# Substitutions in a minibinder against an Aeromonas helix-turn-helix protein

The surface this binder covers is mostly helical, with a patch of small and hydrophobic side chains bordered by lysines, acidic residues and histidines. It belongs to a helix-turn-helix domain-containing protein from Aeromonas, and the sequence used here may be just one domain of it.

Target: MINAFEIDNNQAENIINIEEGYLTDVKAKEIKPAKLSETVSAFANSGGGDIYLGIEEDSRTGLRRWNGYADQEAANDVIHVLFNAHPFGNHLTFEFLSCENETGYVLHIIVKKLSTLLNLQKEKYL

The binder is a helical miniprotein of 94 residues that meets this surface with helices 1, 2 and 4.

Starting design: SKELEKKLELIFGIAAVDAIEIYRTHDNPEEVFEAFKKVQVINISNHFGISIDDMEFLFENVQETAKKYYDIPNDEIAEIVDEEYEKFLKKFKQ

Predicted starting complex, target first:
Amino acid sequence: MINAFEIDNNQAENIINIEEGYLTDVKAKEIKPAKLSETVSAFANSGGGDIYLGIEEDSRTGLRRWNGYADQEAANDVIHVLFNAHPFGNHLTFEFLSCENETGYVLHIIVKKLSTLLNLQKEKYL
Amino acid sequence: SKELEKKLELIFGIAAVDAIEIYRTHDNPEEVFEAFKKVQVINISNHFGISIDDMEFLFENVQETAKKYYDIPNDEIAEIVDEEYEKFLKKFKQ
């Protein structure tokens, strides 16, 4: 079951202006599936991370806008395929975020670090 | 249909990146991929209402993509997968 949270304007603004980096990414809901999967894989194979689907960024100005899914059902397909993806699907947690003054639901994808052989191999050489 | 193509792009895009990861990280990638495919074909066919035969064809093309490109740099994977999807889609529509 995927939890939905209504957040206040300050929380929404914090998400819109979140600093992208090693642990955090924002993406438009129209992101190409292969790019989304590549991002999930990268977070899973490193330190884990957070992806917010539904935050658009104007490439010319860098300005961001909340533009989420019209309803929770609109994200079902992407959630289903990501959840069932091997080896990463069971390391993903999904949340919906809504805000009174923002359009639609942002899908928050929480990516847990894989405790796989790859992580053990990296630690072996530290 | 346009709706079906959107679903196929979603499935192919995610599955191909996963398949590349299998081919990079396992000594026996064909065996691991076969196990992956069996689970995905059933689950995706049920969720999307796409026939088992069509999903098998999609996953054959996903496997071909992974065999060909598993050793490319990580930041090139998504673009290559998108290109391979377009080739798959042309074959699918024949």
């Amino acid at each position: 079951m995927i939890n939905a949270f209504e957040i206040d304007n300050n929380q929404a603004e914090n998400i819109i202006n979140i600093e992208e980096g090693y642990l955090t990414d924002v993406k438009a809901k129209e992101i190409k599936p292969a790019k989304l999967s590549e991002t999930v894989s990268a977070f899973a194979n490193s330190g884990g991370g957070d992806i917010y689907l539904g935050i658009e960024e104007d490439s010319r100005t860098g300005l961001r806008r909340w533009n989420g899914y019209a309803d929770q059902e609109a994200a079902n397909d992407v959630i289903h395929v990501l959840f069932n993806a091997h080896p990463f699907g069971n390391h993903l947690t999904f949340e919906f975020l809504s805000c009174e003054n923002e359009t639609g639901y942002v899908l928050h994808i929480i990516v847990k670090k894989l405790s796989t052989l790859l992580n053990l191999q990296k630690e072996k050489y530290l | 249909s346009k709706e079906l193509e959107k679903k196929l792009e979603l499935i192919f895009g995610i599955a191909a990146v996963d398949a590349i990861e299998i081919y990079r990280t396992h000594d026996n990638p064909e065996e691991v991929f076969e196990a992956f495919k069996k689970v995905q074909v059933i689950n995706i066919s049920n969720h999307f209402g796409i026939s088992i035969d069509d999903m098998e064809f999609l996953f054959e093309n996903v496997q071909e993509t992974a065999k060909k490109y598993y050793d490319i740099p990580n930041d090139e994977i998504a673009e290559i997968v998108d290109e391979e999807y377009e080739k798959f889609l042309k074959k699918f529509k024949q």

Every structure and binding outcome here is computed, and none has been measured. Each step makes one substitution in the parent sequence, meaning the best design so far, and is judged against it.

## Step 1: D75E

Problem: Binder Asp75, in helix 4, only grazes target Glu38. What happens when the acid is made one carbon longer?

Solution: Predicted binding is weaker, so Asp75 stays. Glu75 has no lasting contact with the target, and the contacts do not explain the decline.

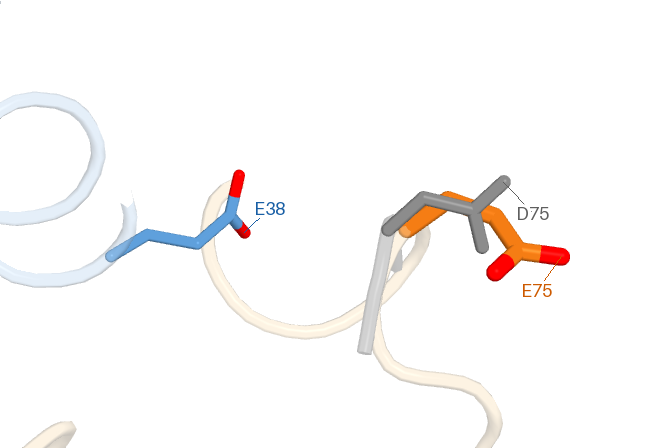
D75E beside target Glu38, with the old side chain in gray, the new one in orange and the target in blue. Each close-up shows one of several predicted models, with close polar atoms joined by dashes; the text counts only contacts that most of the models share.

## Step 2: E9Q

Problem: In binder helix 1, Glu9 forms a salt bridge with target Lys32 and rests against Pro33. How does glutamine, similar in shape but uncharged, compare?

Solution: The variant is a far poorer predicted binder and is dropped. It cannot be placed reliably on the target, which suggests that the charge pairing helps to position helix 1.

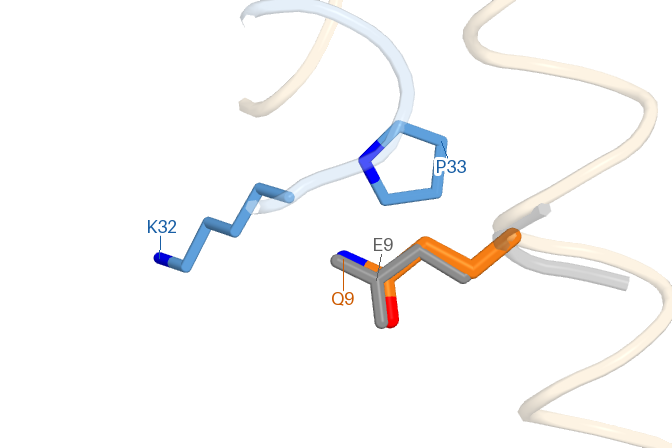
E9Q with target Lys32 and Pro33.

## Step 3: L10A

Problem: Binder Leu10, in helix 1, nestles among target Pro33, Asp77, Val78 and Val81. What does trimming it to alanine do?

Solution: The modelled interface deteriorates sharply, with no dependable binding arrangement, and Leu10 is kept. A methyl group probably leaves this largely hydrophobic hollow unfilled.

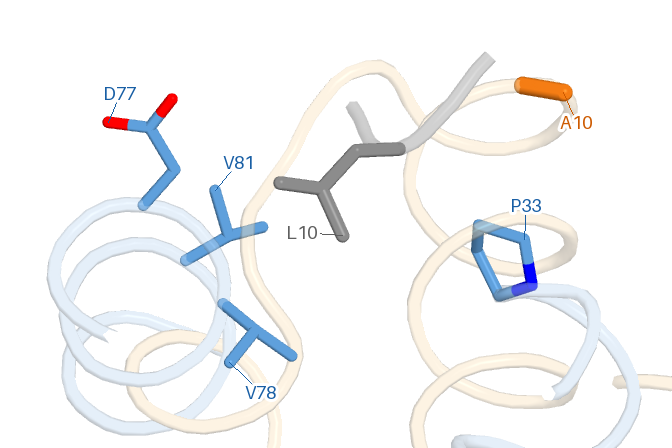
L10A overlaid on the parent's pose, with target Pro33, Asp77, Val78 and Val81.

## Step 4: L10Y

Problem: The same binder leucine now becomes tyrosine. How does an aromatic ring fare among target Pro33, Asp77, Val78 and Val81?

Solution: Predicted binding is much weaker, and the binder's placement is again uncertain. Tyrosine may be too bulky or too polar. Together with the alanine result, this points to a site that suits leucine's size and shape, and Leu10 remains.

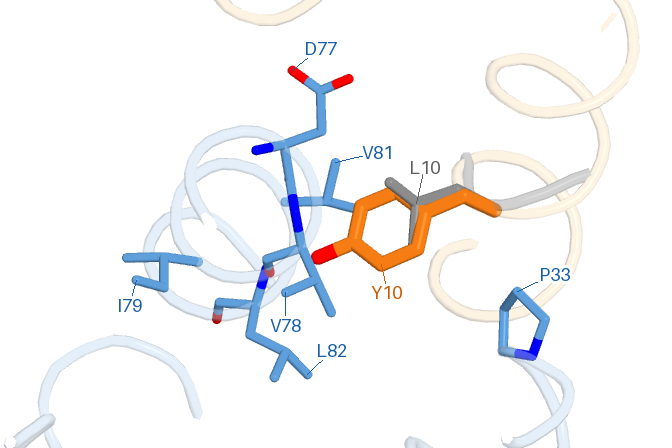
L10Y overlaid on the parent's pose, near target Pro33, Asp77, Val78, Val81 and Leu82.

## Step 5: A78E

Problem: Binder Ala78, in helix 4, lies against target Ala34 and Lys35, and its backbone hydrogen-bonds to Glu38. What comes of putting glutamate here?

Solution: The substitution is predicted to be strongly deleterious and is set aside. No convincing complex forms in the model. The longer side chain may crowd closely spaced helices, and its charge may repel target Glu38.

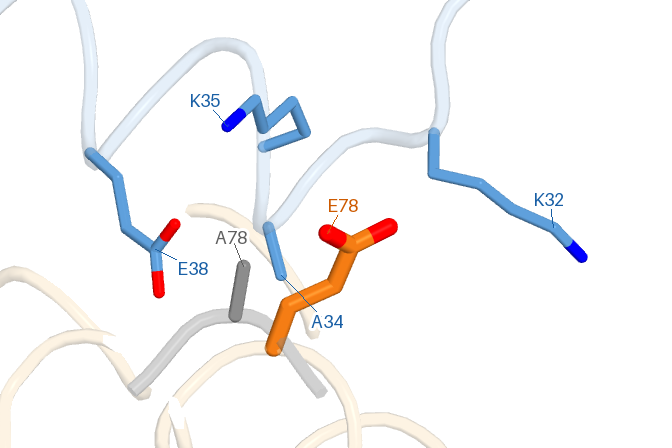
A78E with target Lys32, Ala34, Lys35 and Glu38.

## Step 6: G13R

Problem: Gly13, in binder helix 1, makes only faint contact with target Pro33, Ala34 and Ser37. What is the effect of giving it an arginine side chain?

Solution: This is a much poorer predicted binder, with no well-defined position on the target, so Gly13 stays. Glycine probably lets the helix approach closely, whereas arginine needs room and brings positive charge near target Lys32.

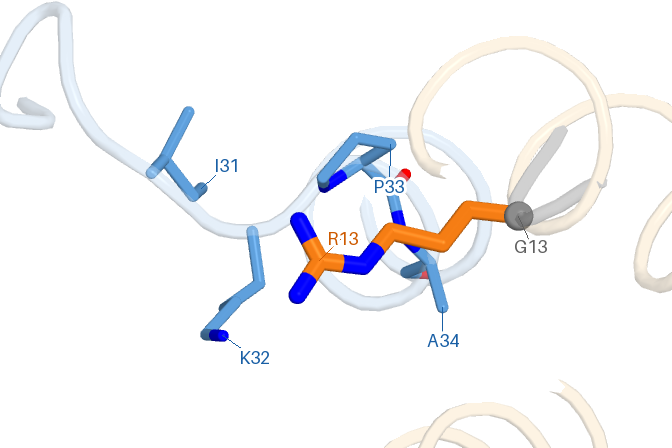
G13R overlaid on the parent's pose, with target Ile31, Lys32, Pro33 and Ala34.

## Step 7: H47Y

Problem: Binder His47, in helix 2, hydrogen-bonds to target Asp77 and His80 and leans on the latter. How does tyrosine behave in its place?

Solution: The modelled interface improves greatly, and H47Y enters the parent sequence. Tyr47 hydrogen-bonds to target Asp77 and the backbone of Asn76 while lying against Asp77 and His80. Its longer reach and broader ring probably fit this helix better. Elsewhere, binder Glu21 and Ile22 pick up target Pro87 and His86 respectively, and binder Val17 leaves target Ala34.

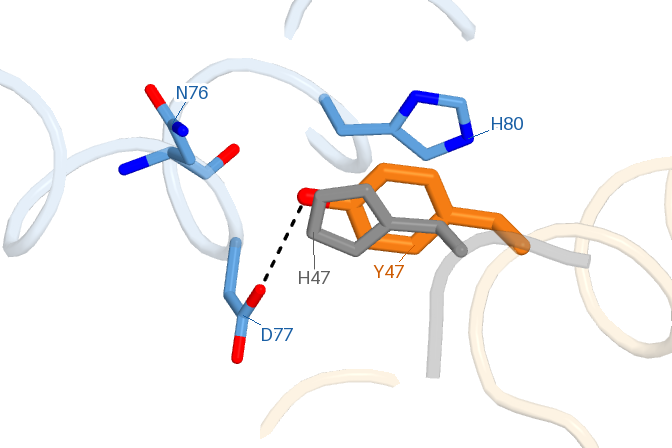
H47Y with target Asn76, Asp77 and His80.

## Step 8: V17A

Problem: In the new parent sequence, Val17 of binder helix 1 sits against target Ser37. What follows when it shrinks to alanine?

Solution: Predicted binding is far weaker, and Val17 is retained. Ala17 only brushes target Ser37, His86 and Pro87. Neighbouring contacts shift, with binder Ile14 gaining ground while Glu21 and Ile22 lose some. Valine's branched side chain may be needed to seat the helix.

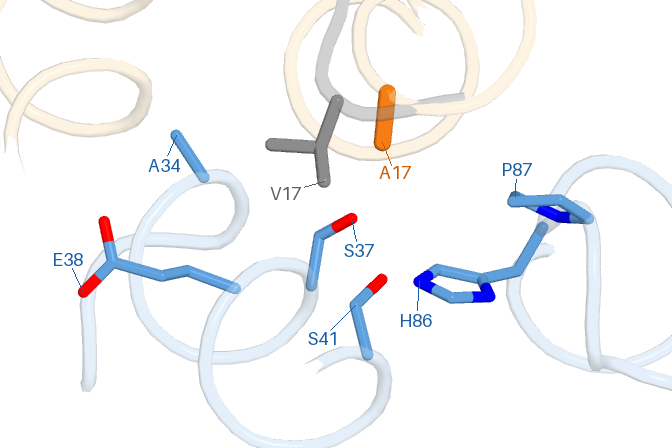
V17A with target Ala34, Ser37, Glu38, Ser41, His86 and Pro87.

## Step 9: D18V

Problem: Binder Asp18, in helix 1, touches target Ala85 and His86 and hydrogen-bonds to the His86 backbone. What happens with nonpolar valine instead?

Solution: The variant is a better predicted binder, and D18V is carried forward with H47Y. Val18 gives up the hydrogen bond but covers target Ala85, His86 and Pro87. This fairly nonpolar patch probably prefers a hydrophobic group to a partly buried charge. Binder Ile14 and Val17 also gain contacts around target Pro33, Ala34 and Ser37, while binder Glu21 and Ile22 lose theirs with the target's His86 loop.

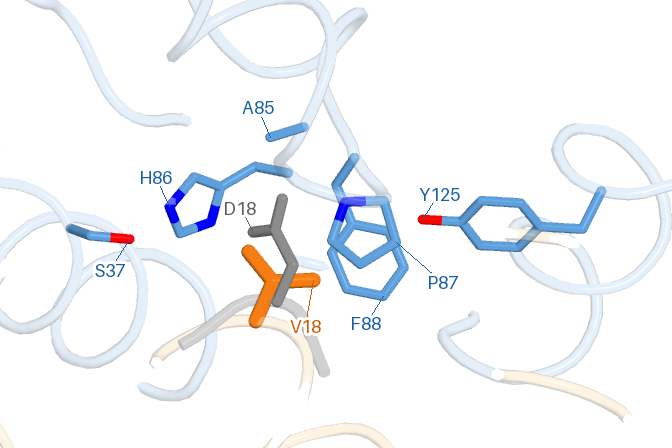
D18V with target Ala85, His86, Pro87 and their neighbours.

## Step 10: V39D

Problem: Val39, in binder helix 2, has no persistent contact with the target. Does an aspartate there make a difference?

Solution: The substitution is predicted to be neutral and is not adopted. Asp39 just skims target Tyr125, so the position is probably too peripheral to matter much.

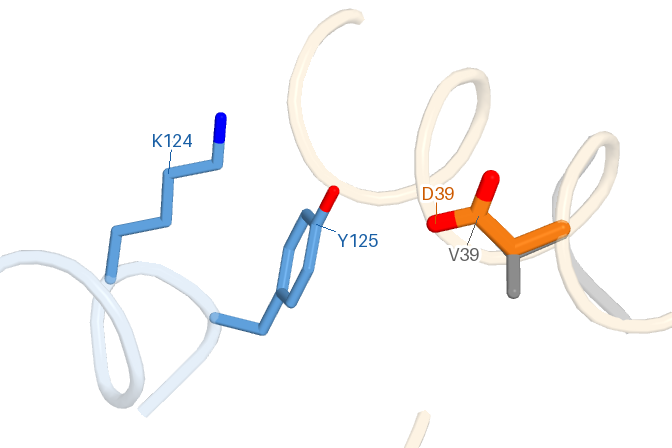
V39D with target Lys124 and Tyr125.

## Step 11: A35V

Problem: Binder Ala35, in helix 2, rests on target Tyr125. What does the larger valine do here?

Solution: Predicted binding is about the same, and Ala35 stays. Val35 meets the same tyrosine, so the extra bulk seems to fit without adding anything useful.

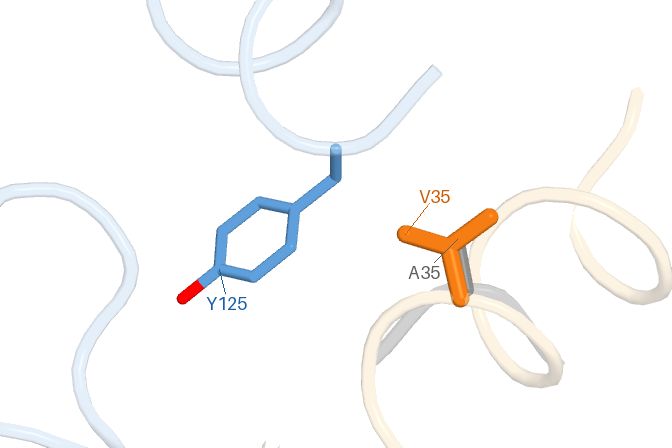
A35V with target Tyr125.

## Step 12: A78N

Problem: Binder Ala78 now sits against target Ala34, Lys35 and Glu38, its backbone still hydrogen-bonded to Glu38. How does uncharged, polar asparagine fare?

Solution: The modelled interface deteriorates severely, so alanine is kept. Asn78 touches target Lys35 and hydrogen-bonds to its backbone and to Glu38. However, binder Glu21, Phe36 and Asn43 lose contacts, although Ile22 gains one. As with glutamate, a larger side chain probably disturbs the close fit of helix 4, and local hydrogen bonds do not appear to compensate.

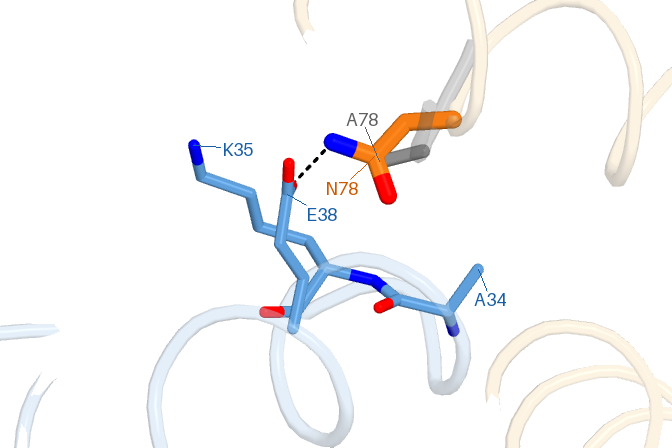
A78N with target Ala34, Lys35 and Glu38.

## Step 13: H26E

Problem: His26, in a binder loop, lies against target Gln121. What changes when it becomes glutamate?

Solution: The modelled interface is about as good as before, and the parent sequence stands. Glu26 hardly reaches Gln121, which suggests that this outlying contact contributes little.

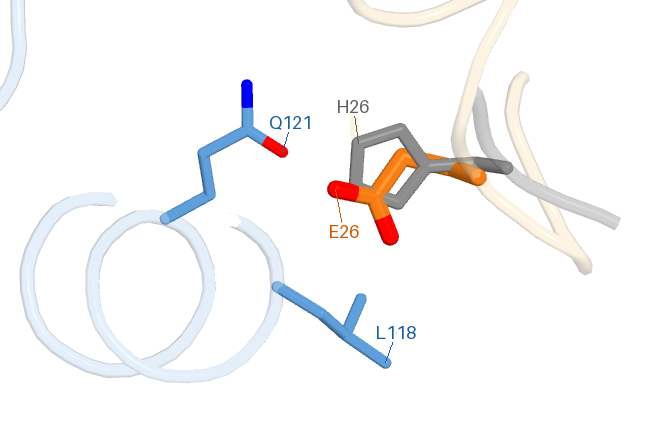
H26E with target Leu118 and Gln121.

## Step 14: D82M

Problem: Binder Asp82, in helix 4, lightly touches target Lys32 and Ala34. How does a long, hydrophobic methionine compare?

Solution: It gives a poorer predicted binder and is dropped. Met82 settles against target Ala34 and binder Ile22 reaches target Tyr125, but binder Asn43 loses its hydrogen bond to target His80. Removing a negative charge near Lys32 may cost more than the added packing returns.

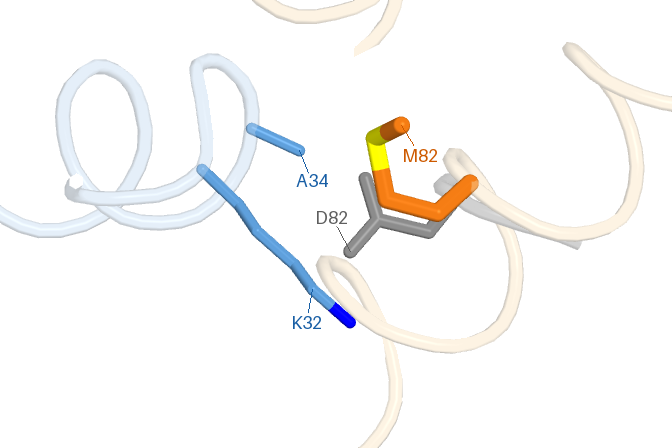
D82M with target Lys32 and Ala34.

## Step 15: F36W

Problem: Phe36, in binder helix 2, contacts target Ala85 and Tyr125. What is the effect of enlarging its ring to tryptophan?

Solution: The change is predicted to be neutral, and Phe36 remains. Trp36 still touches target Ala85 and hydrogen-bonds to its backbone. That gain may be offset, since binder positions 35 and 36 lose target Tyr125 and binder Asn43 loses its bond to target His80.

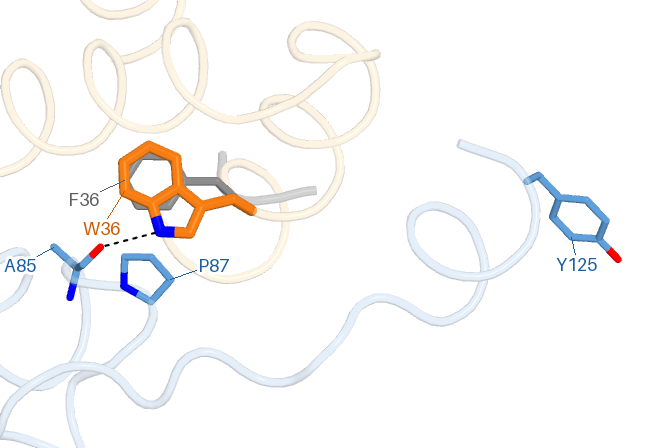
F36W with target Ala85, Pro87 and Tyr125.

## Step 16: E21V

Problem: Binder Glu21, in helix 1, hydrogen-bonds to target Asn45. What happens when valine takes its place?

Solution: Predicted binding is essentially unchanged, and Glu21 stays. Val21 merely grazes target Ser41, and binder Ile14, Ala35 and Phe36 shed some packing. The Asn45 bond seems dispensable, though the contacts do not explain why these losses cost so little.

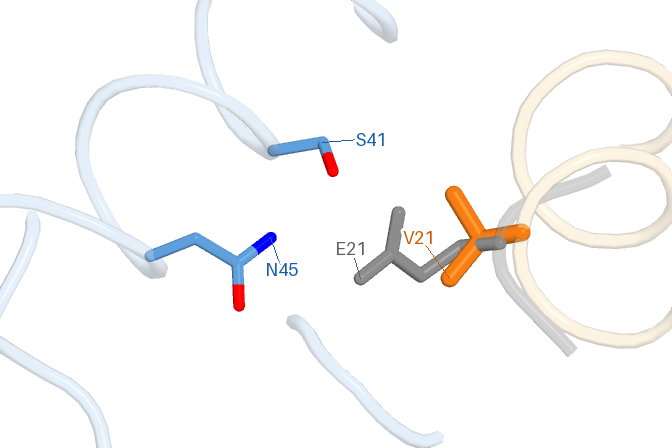
E21V with target Ser41 and Asn45.

## Step 17: V81Q

Problem: The binder's own Val81, in helix 4, presses against target Ala34. How does glutamine do there?

Solution: The variant is a far poorer predicted binder, so valine is kept. Gln81 still meets Ala34, but binder Glu9, Glu21 and Ala35 lose contacts with target Pro33, Asn45 and Tyr125 respectively. A long polar side chain probably fits badly against alanine's methyl group and may shift the binder.

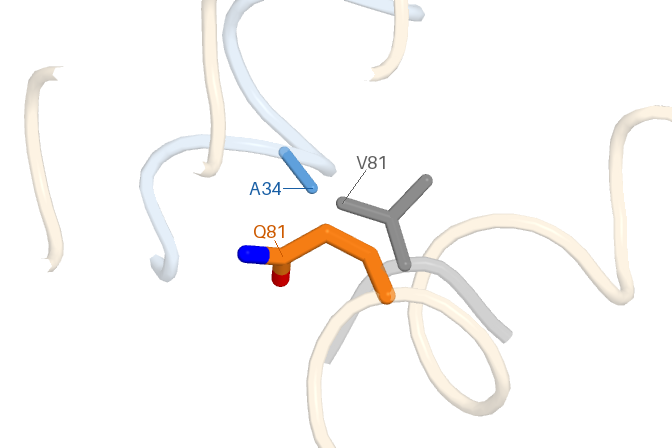
V81Q with target Ala34.

## Step 18: K7H

Problem: Binder Lys7, in helix 1, is only just in contact with target Asp77. What does histidine do in its place?

Solution: The substitution is predicted to be neutral and is not carried forward. His7 hydrogen-bonds to Asp77, perhaps only replacing the loose electrostatic attraction that lysine offers.

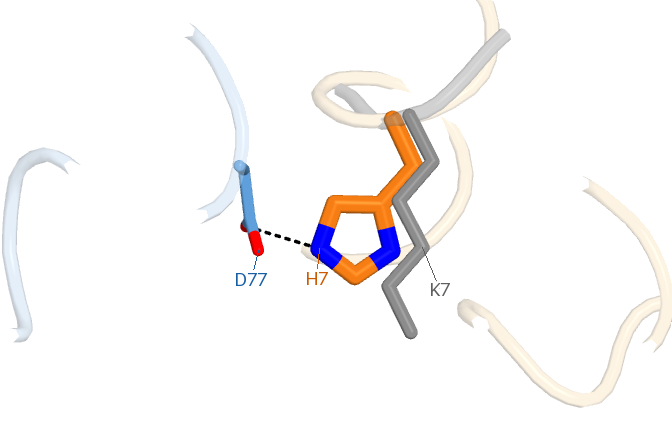
K7H with target Asp77.

## The final design

The best design in the series is H47Y/D18V. Its predicted binding is far stronger than that of the starting design, and its interface is modelled with confidence.

Final sequence: SKELEKKLELIFGIAAVVAIEIYRTHDNPEEVFEAFKKVQVINISNYFGISIDDMEFLFENVQETAKKYYDIPNDEIAEIVDEEYEKFLKKFKQ

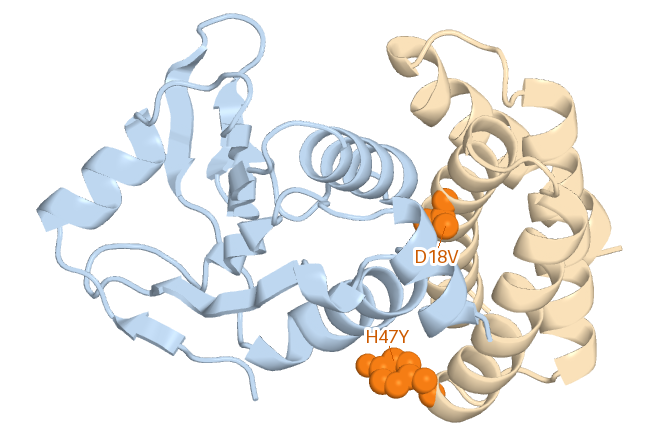
The whole final complex, with the target in pale blue, the binder in pale orange and binder Val18 and Tyr47 as orange spheres.

## What this target wants from a binder

The predictions favor a hydrophobic face on binder helix 1. Leu10 fills the hollow around target Pro33, Val78 and Val81, Val17 rests by target Ser37, and Val18 covers target Ala85 to Pro87. This face works best with glycine at binder position 13 and with a negative charge at position 9 to pair with target Lys32.

On helix 2, they favor tyrosine over histidine at position 47, against target Asp77 and His80. On helix 4, they favor compact, nonpolar Ala78 and Val81 against target Ala34. Binder Ile14, Gln40, Asn43 and Phe48 also line the interface, but no step tests them.

The changes to avoid, by these predictions, are neutralizing binder Glu9, resizing Leu10, shrinking Val17, and putting larger polar side chains at positions 13, 78 or 81. D75E and D82M carry smaller penalties. Binder positions 7, 21, 26, 35, 36 and 39 each tolerate the one substitution tried, without gain. Across the series, close fit is a better guide to predicted binding than an added hydrogen bond.